# Nanobody variants against a DUF1883 domain-containing protein from Propionispira

The target is a DUF1883 domain-containing protein from Propionispira, and the binder is a nanobody. Both chains are numbered sequentially from their first residue.

Target sequence: MNFIKYDLGPVAGGNKVRVTLDIQANVMLMDRMNFSLYNDSLAFKYFGGYYKNSPVTIDVPDTDHWYVIIDLGGAAGPVKTTCSVIS

Starting nanobody, the first incumbent: QVQLQESGGGLVQAGGSLRLSCAASGSDIDEYDFGWYRQAPGKEREFVAGITPLGRAYYADSVKGRFTISRDNDTVYLQMNSLKPEDTAVYYCAAGREFRGVDVSGWDYWGQGTQVTVSS

Co-folded model of the target and the binder:
């Protein structure tokens, strides 16, 4: 199943992640371990949810290595997304 | 508000199959993750499987490869194959849309449960 991955590297807790989308998607902030679980279709934890509107803002809960996953649920073709860390 | 009603539980011999259904009603159902949890007597409720609004399935390690979660509009299914006596439990459907994962606190709504009994 298709997804777009943004590897944010180390991000301090208290920052936010801002995502822009041109299609509705699951936008999920997860740490390194949970990305591995997600990729293996195992039980994983994430922050975020399903979003029909853009932009999306997600609070970074702790200092860690973070990923943002944009899961399109099988939708194909080019999707315009951006992802940045903001304070 | 979301209301959840499970069905499809029963008695089955080890190695057999069952299919559970969860009828969901309420507003914005398409925005929810759905999950299945189970609870055996004397044990804590444990995560079995979850599915995102756009159909990404995820599983407890103990059931991966044997169980399949799926969703169709307002109904969530759990196909349970190669059942073992250890799968005996009350199975609960859950729905949530803010925080997701295996943590019980991440699920806002719960069904009443359906009993699955696997005999050896």

Every structure and every binding effect described here was computed; none was measured at the bench.

## Tyrosine in place of Leu54, phenylalanine in place of Tyr59

This variant made two swaps in CDR2, tyrosine for Leu54 and phenylalanine for Tyr59, and was predicted to bind far worse. In the incumbent, the binder's Leu54 packed against the target's Ala25, Tyr50 and Leu72, while the backbone of Tyr59 hydrogen-bonded with the backbones of the target's Ser41 and Ala43. The variant gave no dependable placement on the target, so its new contacts can't be read. Tyrosine is much larger than leucine, which may have been too much for the site, but the two swaps can't be separated. The starting design remained the incumbent.

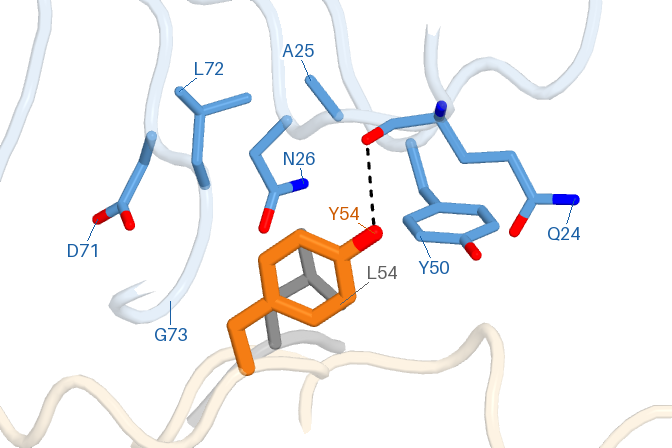
Tyrosine in place of Leu54, with the old side chain gray, the new one orange and target residues including Ala25, Tyr50 and Leu72 blue. In every panel, a dashed line is a polar contact in that particular model; some don't hold up in repeat predictions, and the text doesn't count them.

## Proline in place of Thr52, isoleucine in place of Leu54

Here proline replaced Thr52 and isoleucine replaced Leu54, both in CDR2. Together they were predicted to bind worse. Isoleucine kept Leu54's packing on the target's Ala25, Tyr50 and Leu72, and residue 52 made only slight contact with Asn26 before and after. The visible change was next door: the binder's Arg56 lost its salt bridge with the target's Asp71 and its hydrogen bond to Tyr38, gaining hydrogen bonds to Asn39's backbone and, through its own backbone, to Asp71. Losing that charge pairing probably contributed. Neither swap was carried forward.

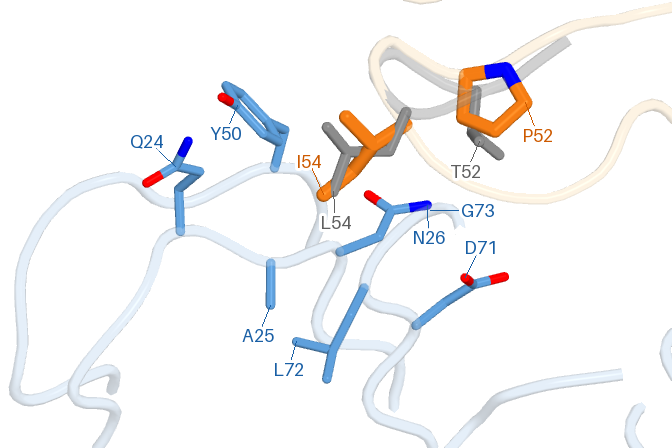
Isoleucine in place of Leu54 and proline in place of Thr52, near the target's Asn26, Tyr50 and Leu72.

## Asparagine in place of Asp33, valine in place of Leu54

Asparagine in place of Asp33, in CDR1, was paired with valine in place of Leu54. The combination was expected to hurt. Asparagine still hydrogen-bonded to the target's Tyr46, as Asp33 had. Valine packed on Ala25, Tyr50 and Leu72 and also reached Asn26, Asp71 and Gly73, with a new hydrogen bond from its backbone to Asn26. Against those gains, the binder's Arg100 lost its backbone pairing with Tyr46. That loss may have mattered, though the contacts alone don't settle the balance. The incumbent was unchanged.

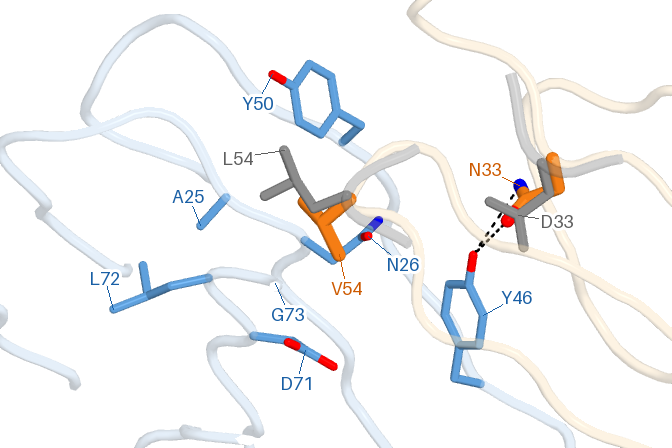
Valine in place of Leu54 and asparagine in place of Asp33, with target residues including Asn26, Tyr46 and Tyr50.

## Lysine in place of Gly55, histidine in place of Tyr58, aspartate in place of Tyr59

Three CDR2 swaps came together: lysine for Gly55, histidine for Tyr58 and aspartate for Tyr59. This variant was predicted to bind far worse. Yet its contacts looked largely intact. Position 55 had no steady contact with the target in either design. Histidine packed on Ser41 and Leu42 as well as Phe44, the one residue Tyr58 had packed on, and aspartate kept the backbone hydrogen bonds with Ser41 and Ala43. The binder's Lys64 even gained packing on Leu42. Nothing in these contacts explains so large a drop, and the starting design stayed in place.

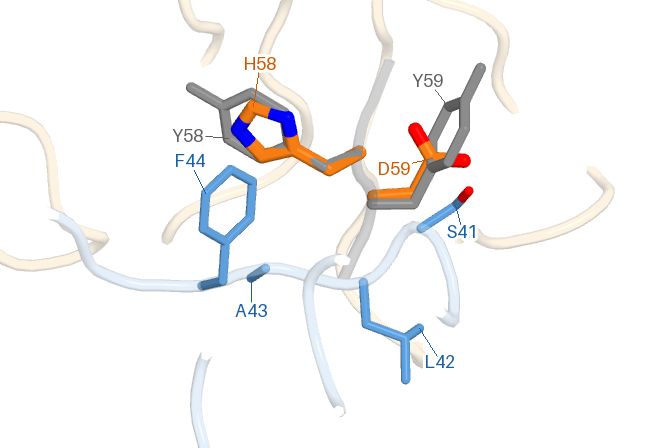
Histidine in place of Tyr58 and aspartate in place of Tyr59, beside the target's Ser41, Leu42, Ala43 and Phe44.

## Serine in place of Asp30, alanine in place of Tyr58, threonine in place of Arg100

This variant spread its swaps over three loops: serine for Asp30 in CDR1, alanine for Tyr58 in CDR2 and threonine for Arg100 in CDR3. It was predicted to bind worse. Asp30 had formed a salt bridge with the target's Lys52, and serine made no steady contact there. Alanine still packed on Phe44. Arg100 had paired backbone to backbone with Tyr46 and packed on it; threonine only grazed Phe44 and Lys45. Serine carries no charge to offer Lys52, a likely part of the cost. None of the three was kept.

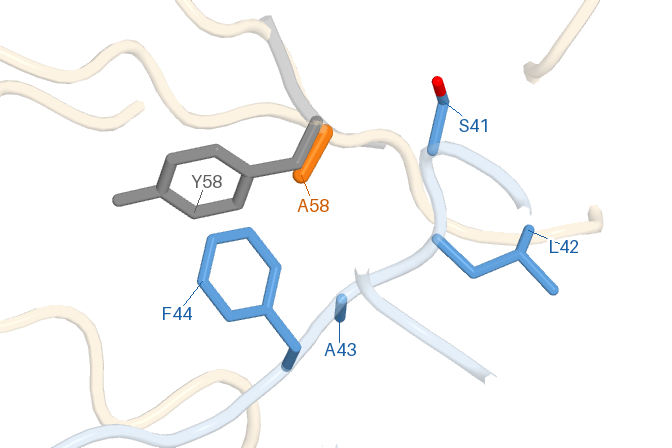
Alanine in place of Tyr58, close to the target's Ser41, Leu42, Ala43 and Phe44.

## Aspartate in place of Pro53, histidine in place of Tyr58, phenylalanine in place of Tyr59

Aspartate replaced Pro53, histidine replaced Tyr58 and phenylalanine replaced Tyr59, all in CDR2. The set was expected to hurt badly. In the incumbent, Pro53 packed on the target's Tyr50, Tyr58 packed on Phe44, and Tyr59 held its backbone hydrogen bonds with Ser41 and Ala43. No reliable pose emerged for the variant, so the fate of each contact is unknown. Aspartate puts a charge where proline had rested against an aromatic ring, which may have been unfavorable, but blame can't be divided among the three. The incumbent stood.

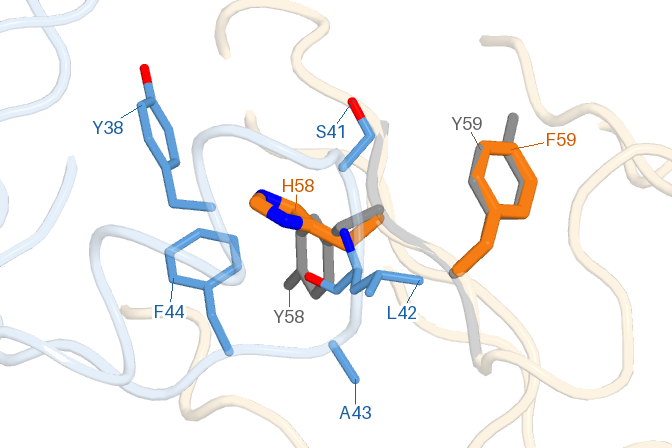
Histidine in place of Tyr58 and phenylalanine in place of Tyr59, laid onto the earlier design's pose beside target residues including Tyr38, Ser41 and Phe44.

## Tyrosine in place of Leu54, tryptophan in place of Arg100

Tyrosine took the place of Leu54 in CDR2, and tryptophan that of Arg100 in CDR3. Binding was predicted to be far worse. Leu54 had sat against the target's Ala25, Tyr50 and Leu72; Arg100 had packed on Tyr46 and paired with its backbone. The computed complex was too uncertain to show what replaced these contacts. Both new side chains are bulky and aromatic, so crowding is a possible reason, shared between them. The starting design was retained.

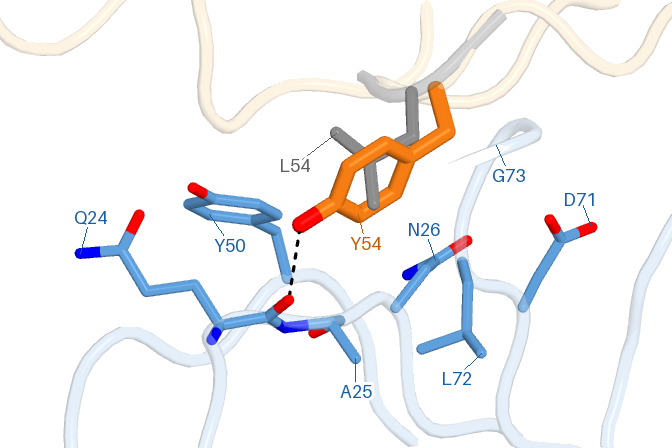
Tyrosine in place of Leu54, near target residues including Ala25, Asn26, Tyr50 and Leu72.

## Leucine in place of Tyr58, leucine in place of Phe99

Leucine replaced both Tyr58, in CDR2, and Phe99, in CDR3. The pair was predicted to bind far worse. Tyr58 had packed on the target's Phe44, and Phe99 on Lys45, Tyr46 and Phe47. With no trustworthy pose for the variant, the new contacts remain unknown. Both swaps removed an aromatic ring from a neighborhood rich in target aromatics, and that may be why the prediction fell. Neither passed into the incumbent.

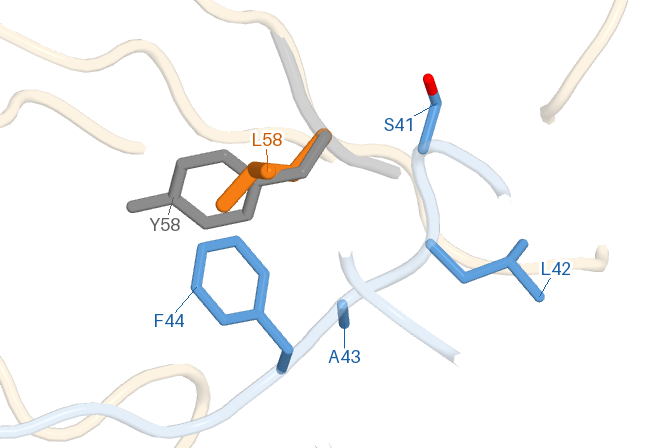
Leucine in place of Tyr58, beside the target's Ser41, Leu42, Ala43 and Phe44.

## Phenylalanine in place of Ala57, leucine in place of Tyr58, tryptophan in place of Tyr59

Three neighbors in CDR2 changed at once: phenylalanine for Ala57, leucine for Tyr58 and tryptophan for Tyr59. The result was expected to be far worse binding. Ala57 had made only slight contact with the target's Ser41, Tyr58 had packed on Phe44, and Tyr59 had paired through its backbone with Ser41 and Ala43. The variant's position on the target could not be modelled with confidence. Phenylalanine is far larger than alanine and may not have fitted, but its share of the loss is unresolved. The starting design carried on.

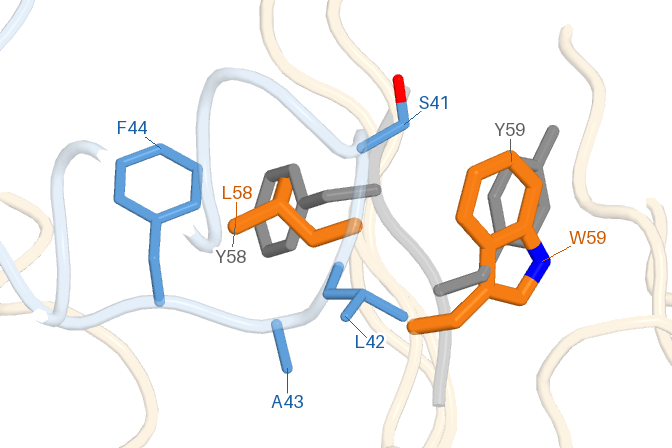
Leucine in place of Tyr58 and tryptophan in place of Tyr59, near the target's Ser41, Leu42, Ala43 and Phe44.

## Valine in place of Leu54, threonine in place of Tyr58, glutamate in place of Gly101

Valine for Leu54 and threonine for Tyr58, both in CDR2, joined glutamate for Gly101 in CDR3. This variant was predicted to bind worse, despite several new contacts. Glutamate formed a salt bridge with the target's Lys45, which Gly101 had only brushed. Valine's backbone hydrogen-bonded to Asn26, though its packing no longer included Ala25. Threonine packed on Ser41, Leu42 and Phe44. Tyr59, itself unchanged, lost its backbone hydrogen bond with Ala43. Threonine lacks tyrosine's ring, perhaps a poorer match for Phe44. All three swaps were dropped.

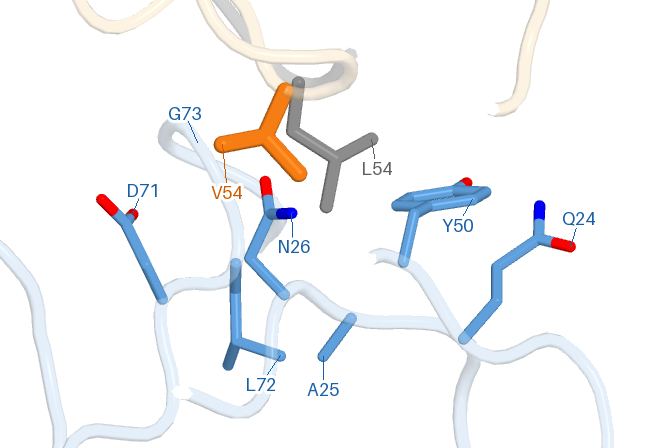
Valine in place of Leu54, with target residues including Asn26, Tyr50, Asp71 and Leu72.

## Serine in place of Thr52, proline in place of Gly55

Serine replaced Thr52 and proline replaced Gly55, both in CDR2; the variant was predicted to bind worse. Serine hydrogen-bonded to the target's Asn26, which Thr52 had hardly met, and proline lightly touched Gly73, where Gly55 had made no steady contact. Arg56 also gained a hydrogen bond to the backbone of Asn2. The one listed loss was Arg100's backbone pairing with Tyr46. Proline is more rigid than glycine and may have disturbed the loop, though the contacts don't prove it. The incumbent was unaltered.

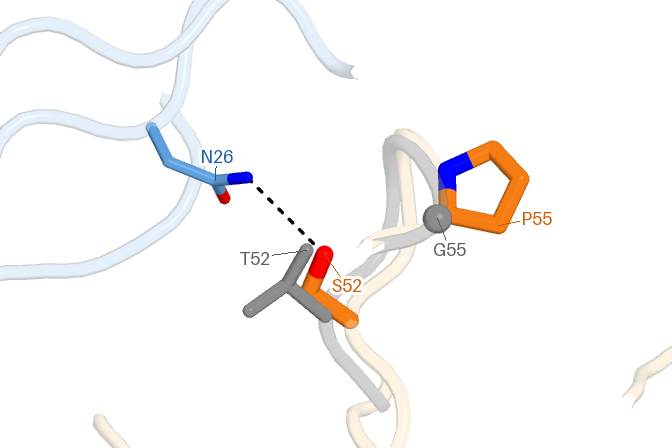
Serine in place of Thr52 and proline in place of Gly55, with the target's Asn26.

## Phenylalanine in place of Leu54, serine in place of Asp103

Phenylalanine replaced Leu54 in CDR2, and serine replaced Asp103 in CDR3. Together they were expected to hurt. Phenylalanine kept contact with the target's Ala25, Tyr50 and Leu72 and spread onto Gln24, Asn26 and Gly73. Asp103 had only skimmed Lys45, and serine lost even that. Elsewhere, the binder's Asp30 no longer formed its salt bridge with Lys52. Less negative charge facing the target's lysines is a plausible cost, outweighing the wider packing. Neither swap was adopted.

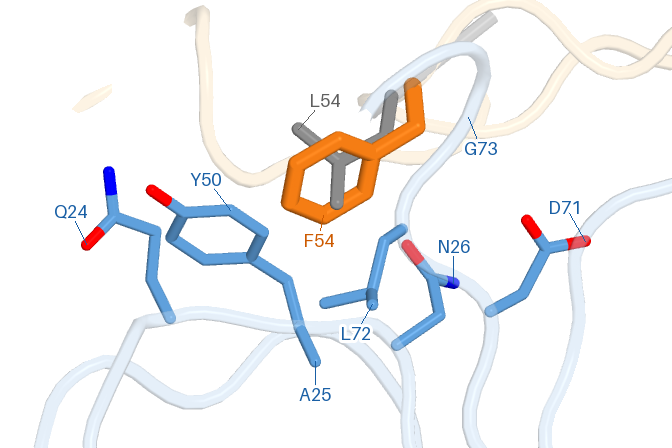
Phenylalanine in place of Leu54, near target residues including Gln24, Ala25, Tyr50 and Leu72.

## Histidine in place of Arg56, valine in place of Arg100

Histidine replaced Arg56 in CDR2, and valine replaced Arg100 in CDR3. This variant was predicted to bind better, and both swaps entered the new incumbent. Arg56 had paired with the target's Asp71, hydrogen-bonded to Tyr38 and packed on Met1, Tyr38 and Asp71. Histidine gave up the salt bridge but hydrogen-bonded to Tyr38's backbone and packed on Tyr38 and Phe44. Valine kept the packing on Tyr46 without the backbone pairing, and Leu54's backbone gained a hydrogen bond to Asn26. Histidine's aromatic ring may suit Tyr38 and Phe44, but the benefit can't be assigned to either swap.

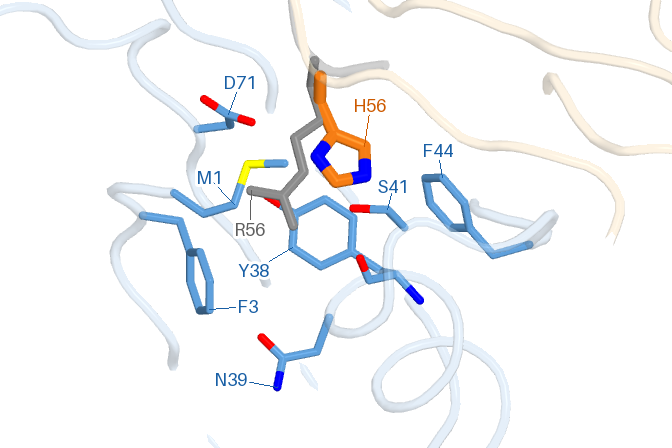
Histidine in place of Arg56, with target residues including Tyr38, Phe44 and Asp71.

## Leucine in place of Pro53, threonine in place of Tyr59

On this new incumbent, leucine replaced Pro53 and threonine replaced Tyr59, both in CDR2. The variant was predicted to bind far worse. Pro53 had packed on the target's Tyr50, and Tyr59 had kept its backbone hydrogen bonds with Ser41 and Ala43. Once more the pose was too uncertain to read new contacts. Threonine is much smaller than tyrosine and could have left a gap, but leucine's part is equally open. The incumbent kept Pro53 and Tyr59, along with His56 and Val100.

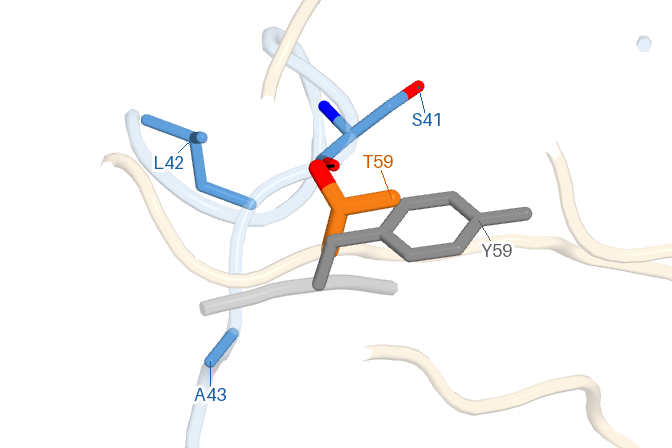
Threonine in place of Tyr59, beside the target's Ser41, Leu42 and Ala43.

## Tyrosine in place of Glu31, serine in place of Pro53, phenylalanine in place of Val100

Tyrosine replaced Glu31 in CDR1, serine replaced Pro53 in CDR2, and phenylalanine replaced Val100 in CDR3. The trio was expected to help, and all three became part of the incumbent. Glu31 had packed on the target's Tyr50 and formed a salt bridge with Lys52; tyrosine traded that bridge for packing on both. Serine kept Pro53's contact with Tyr50 and added a hydrogen bond to Asn26. Phenylalanine packed on Phe47 where valine had packed on Tyr46, while the neighboring Phe99 shifted from Phe47 to Tyr46. More aromatic surface against an aromatic patch may explain the gain, but no single swap can be credited.

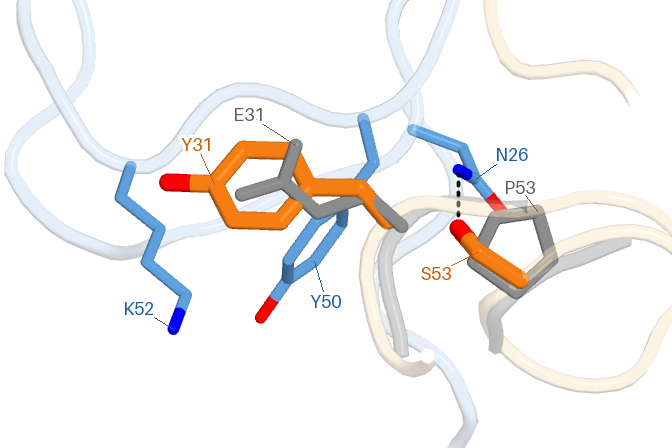
Tyrosine in place of Glu31 and serine in place of Pro53, with the target's Asn26, Tyr50 and Lys52.

## Phenylalanine in place of Ser53, lysine in place of Ala57, serine in place of Gly96

Phenylalanine replaced Ser53 and lysine replaced Ala57, both in CDR2, while serine replaced Gly96 in CDR3. Predicted binding was far worse. Ser53 had hydrogen-bonded to the target's Asn26 and packed on Tyr50; Ala57 had lightly touched Ser41, and Gly96 had no steady contact. No firm pose was obtained. Phenylalanine can't make serine's side-chain hydrogen bond, a likely loss, though the other swaps may have contributed. The incumbent survived unchanged.

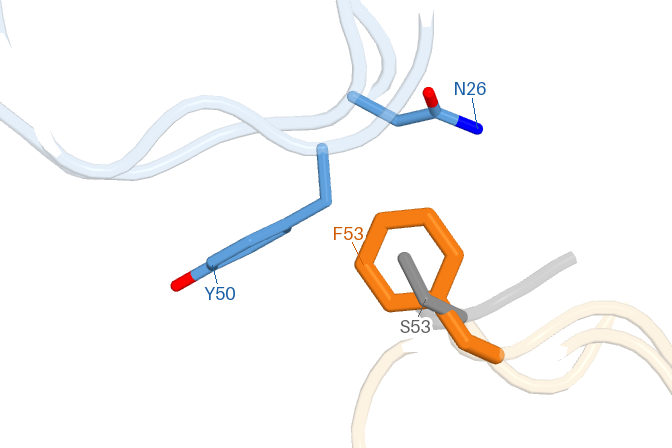
Phenylalanine in place of Ser53, with the target's Asn26 and Tyr50.

## The final design

The best design overall was therefore the incumbent carrying Tyr31, Ser53, His56 and Phe100. It was predicted to bind far better than the starting nanobody, with a confidently modelled interface.

Final nanobody: QVQLQESGGGLVQAGGSLRLSCAASGSDIDYYDFGWYRQAPGKEREFVAGITSLGHAYYADSVKGRFTISRDNDTVYLQMNSLKPEDTAVYYCAAGREFFGVDVSGWDYWGQGTQVTVSS

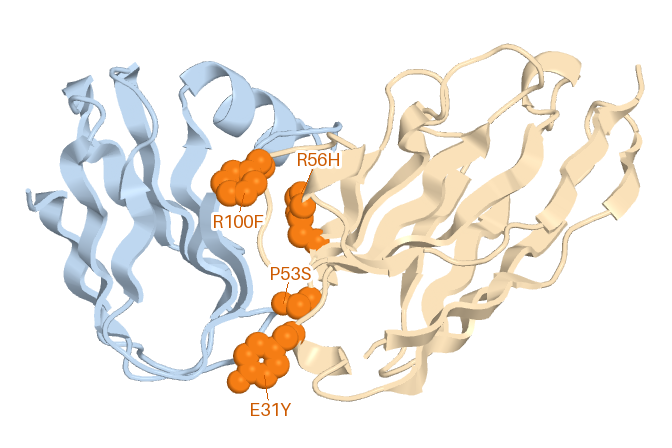
The whole final complex, with the target pale blue, the binder pale orange and the side chains that differ from the start shown as orange spheres.

## What this target wants from a binder

The predictions favor a CDR2 that keeps Leu54 against the target's Ala25, Tyr50 and Leu72. Tyrosine, phenylalanine, isoleucine and valine all accompanied worse predictions there, even when packing widened. Tyr58 and Tyr59 also look worth keeping: every variant that changed either one lost ground, and every change at Tyr59 came with a large drop. Other swaps were always present, so these are strong hints rather than isolated effects.

Beside them, a small polar residue at 53 is favored, since serine can meet both Asn26 and Tyr50, whereas aspartate, leucine and phenylalanine appeared only in much poorer variants. Histidine at 56 suits the surface formed by Tyr38 and Phe44, at least alongside its partner swap.

Around the target's Tyr46, Phe47, Tyr50 and Lys52, the predictions favor aromatic side chains at 31, 99 and 100, with Asp30 kept to pair with Lys52. Aromatic bulk is no guarantee, however: tryptophan at 100 came with a large predicted loss, together with tyrosine at 54.

The main things to avoid are bulk or charge placed into CDR2 without a clear partner, and trust in contact gains alone. Glutamate at 101 gained a salt bridge, yet its variant was still predicted to bind worse.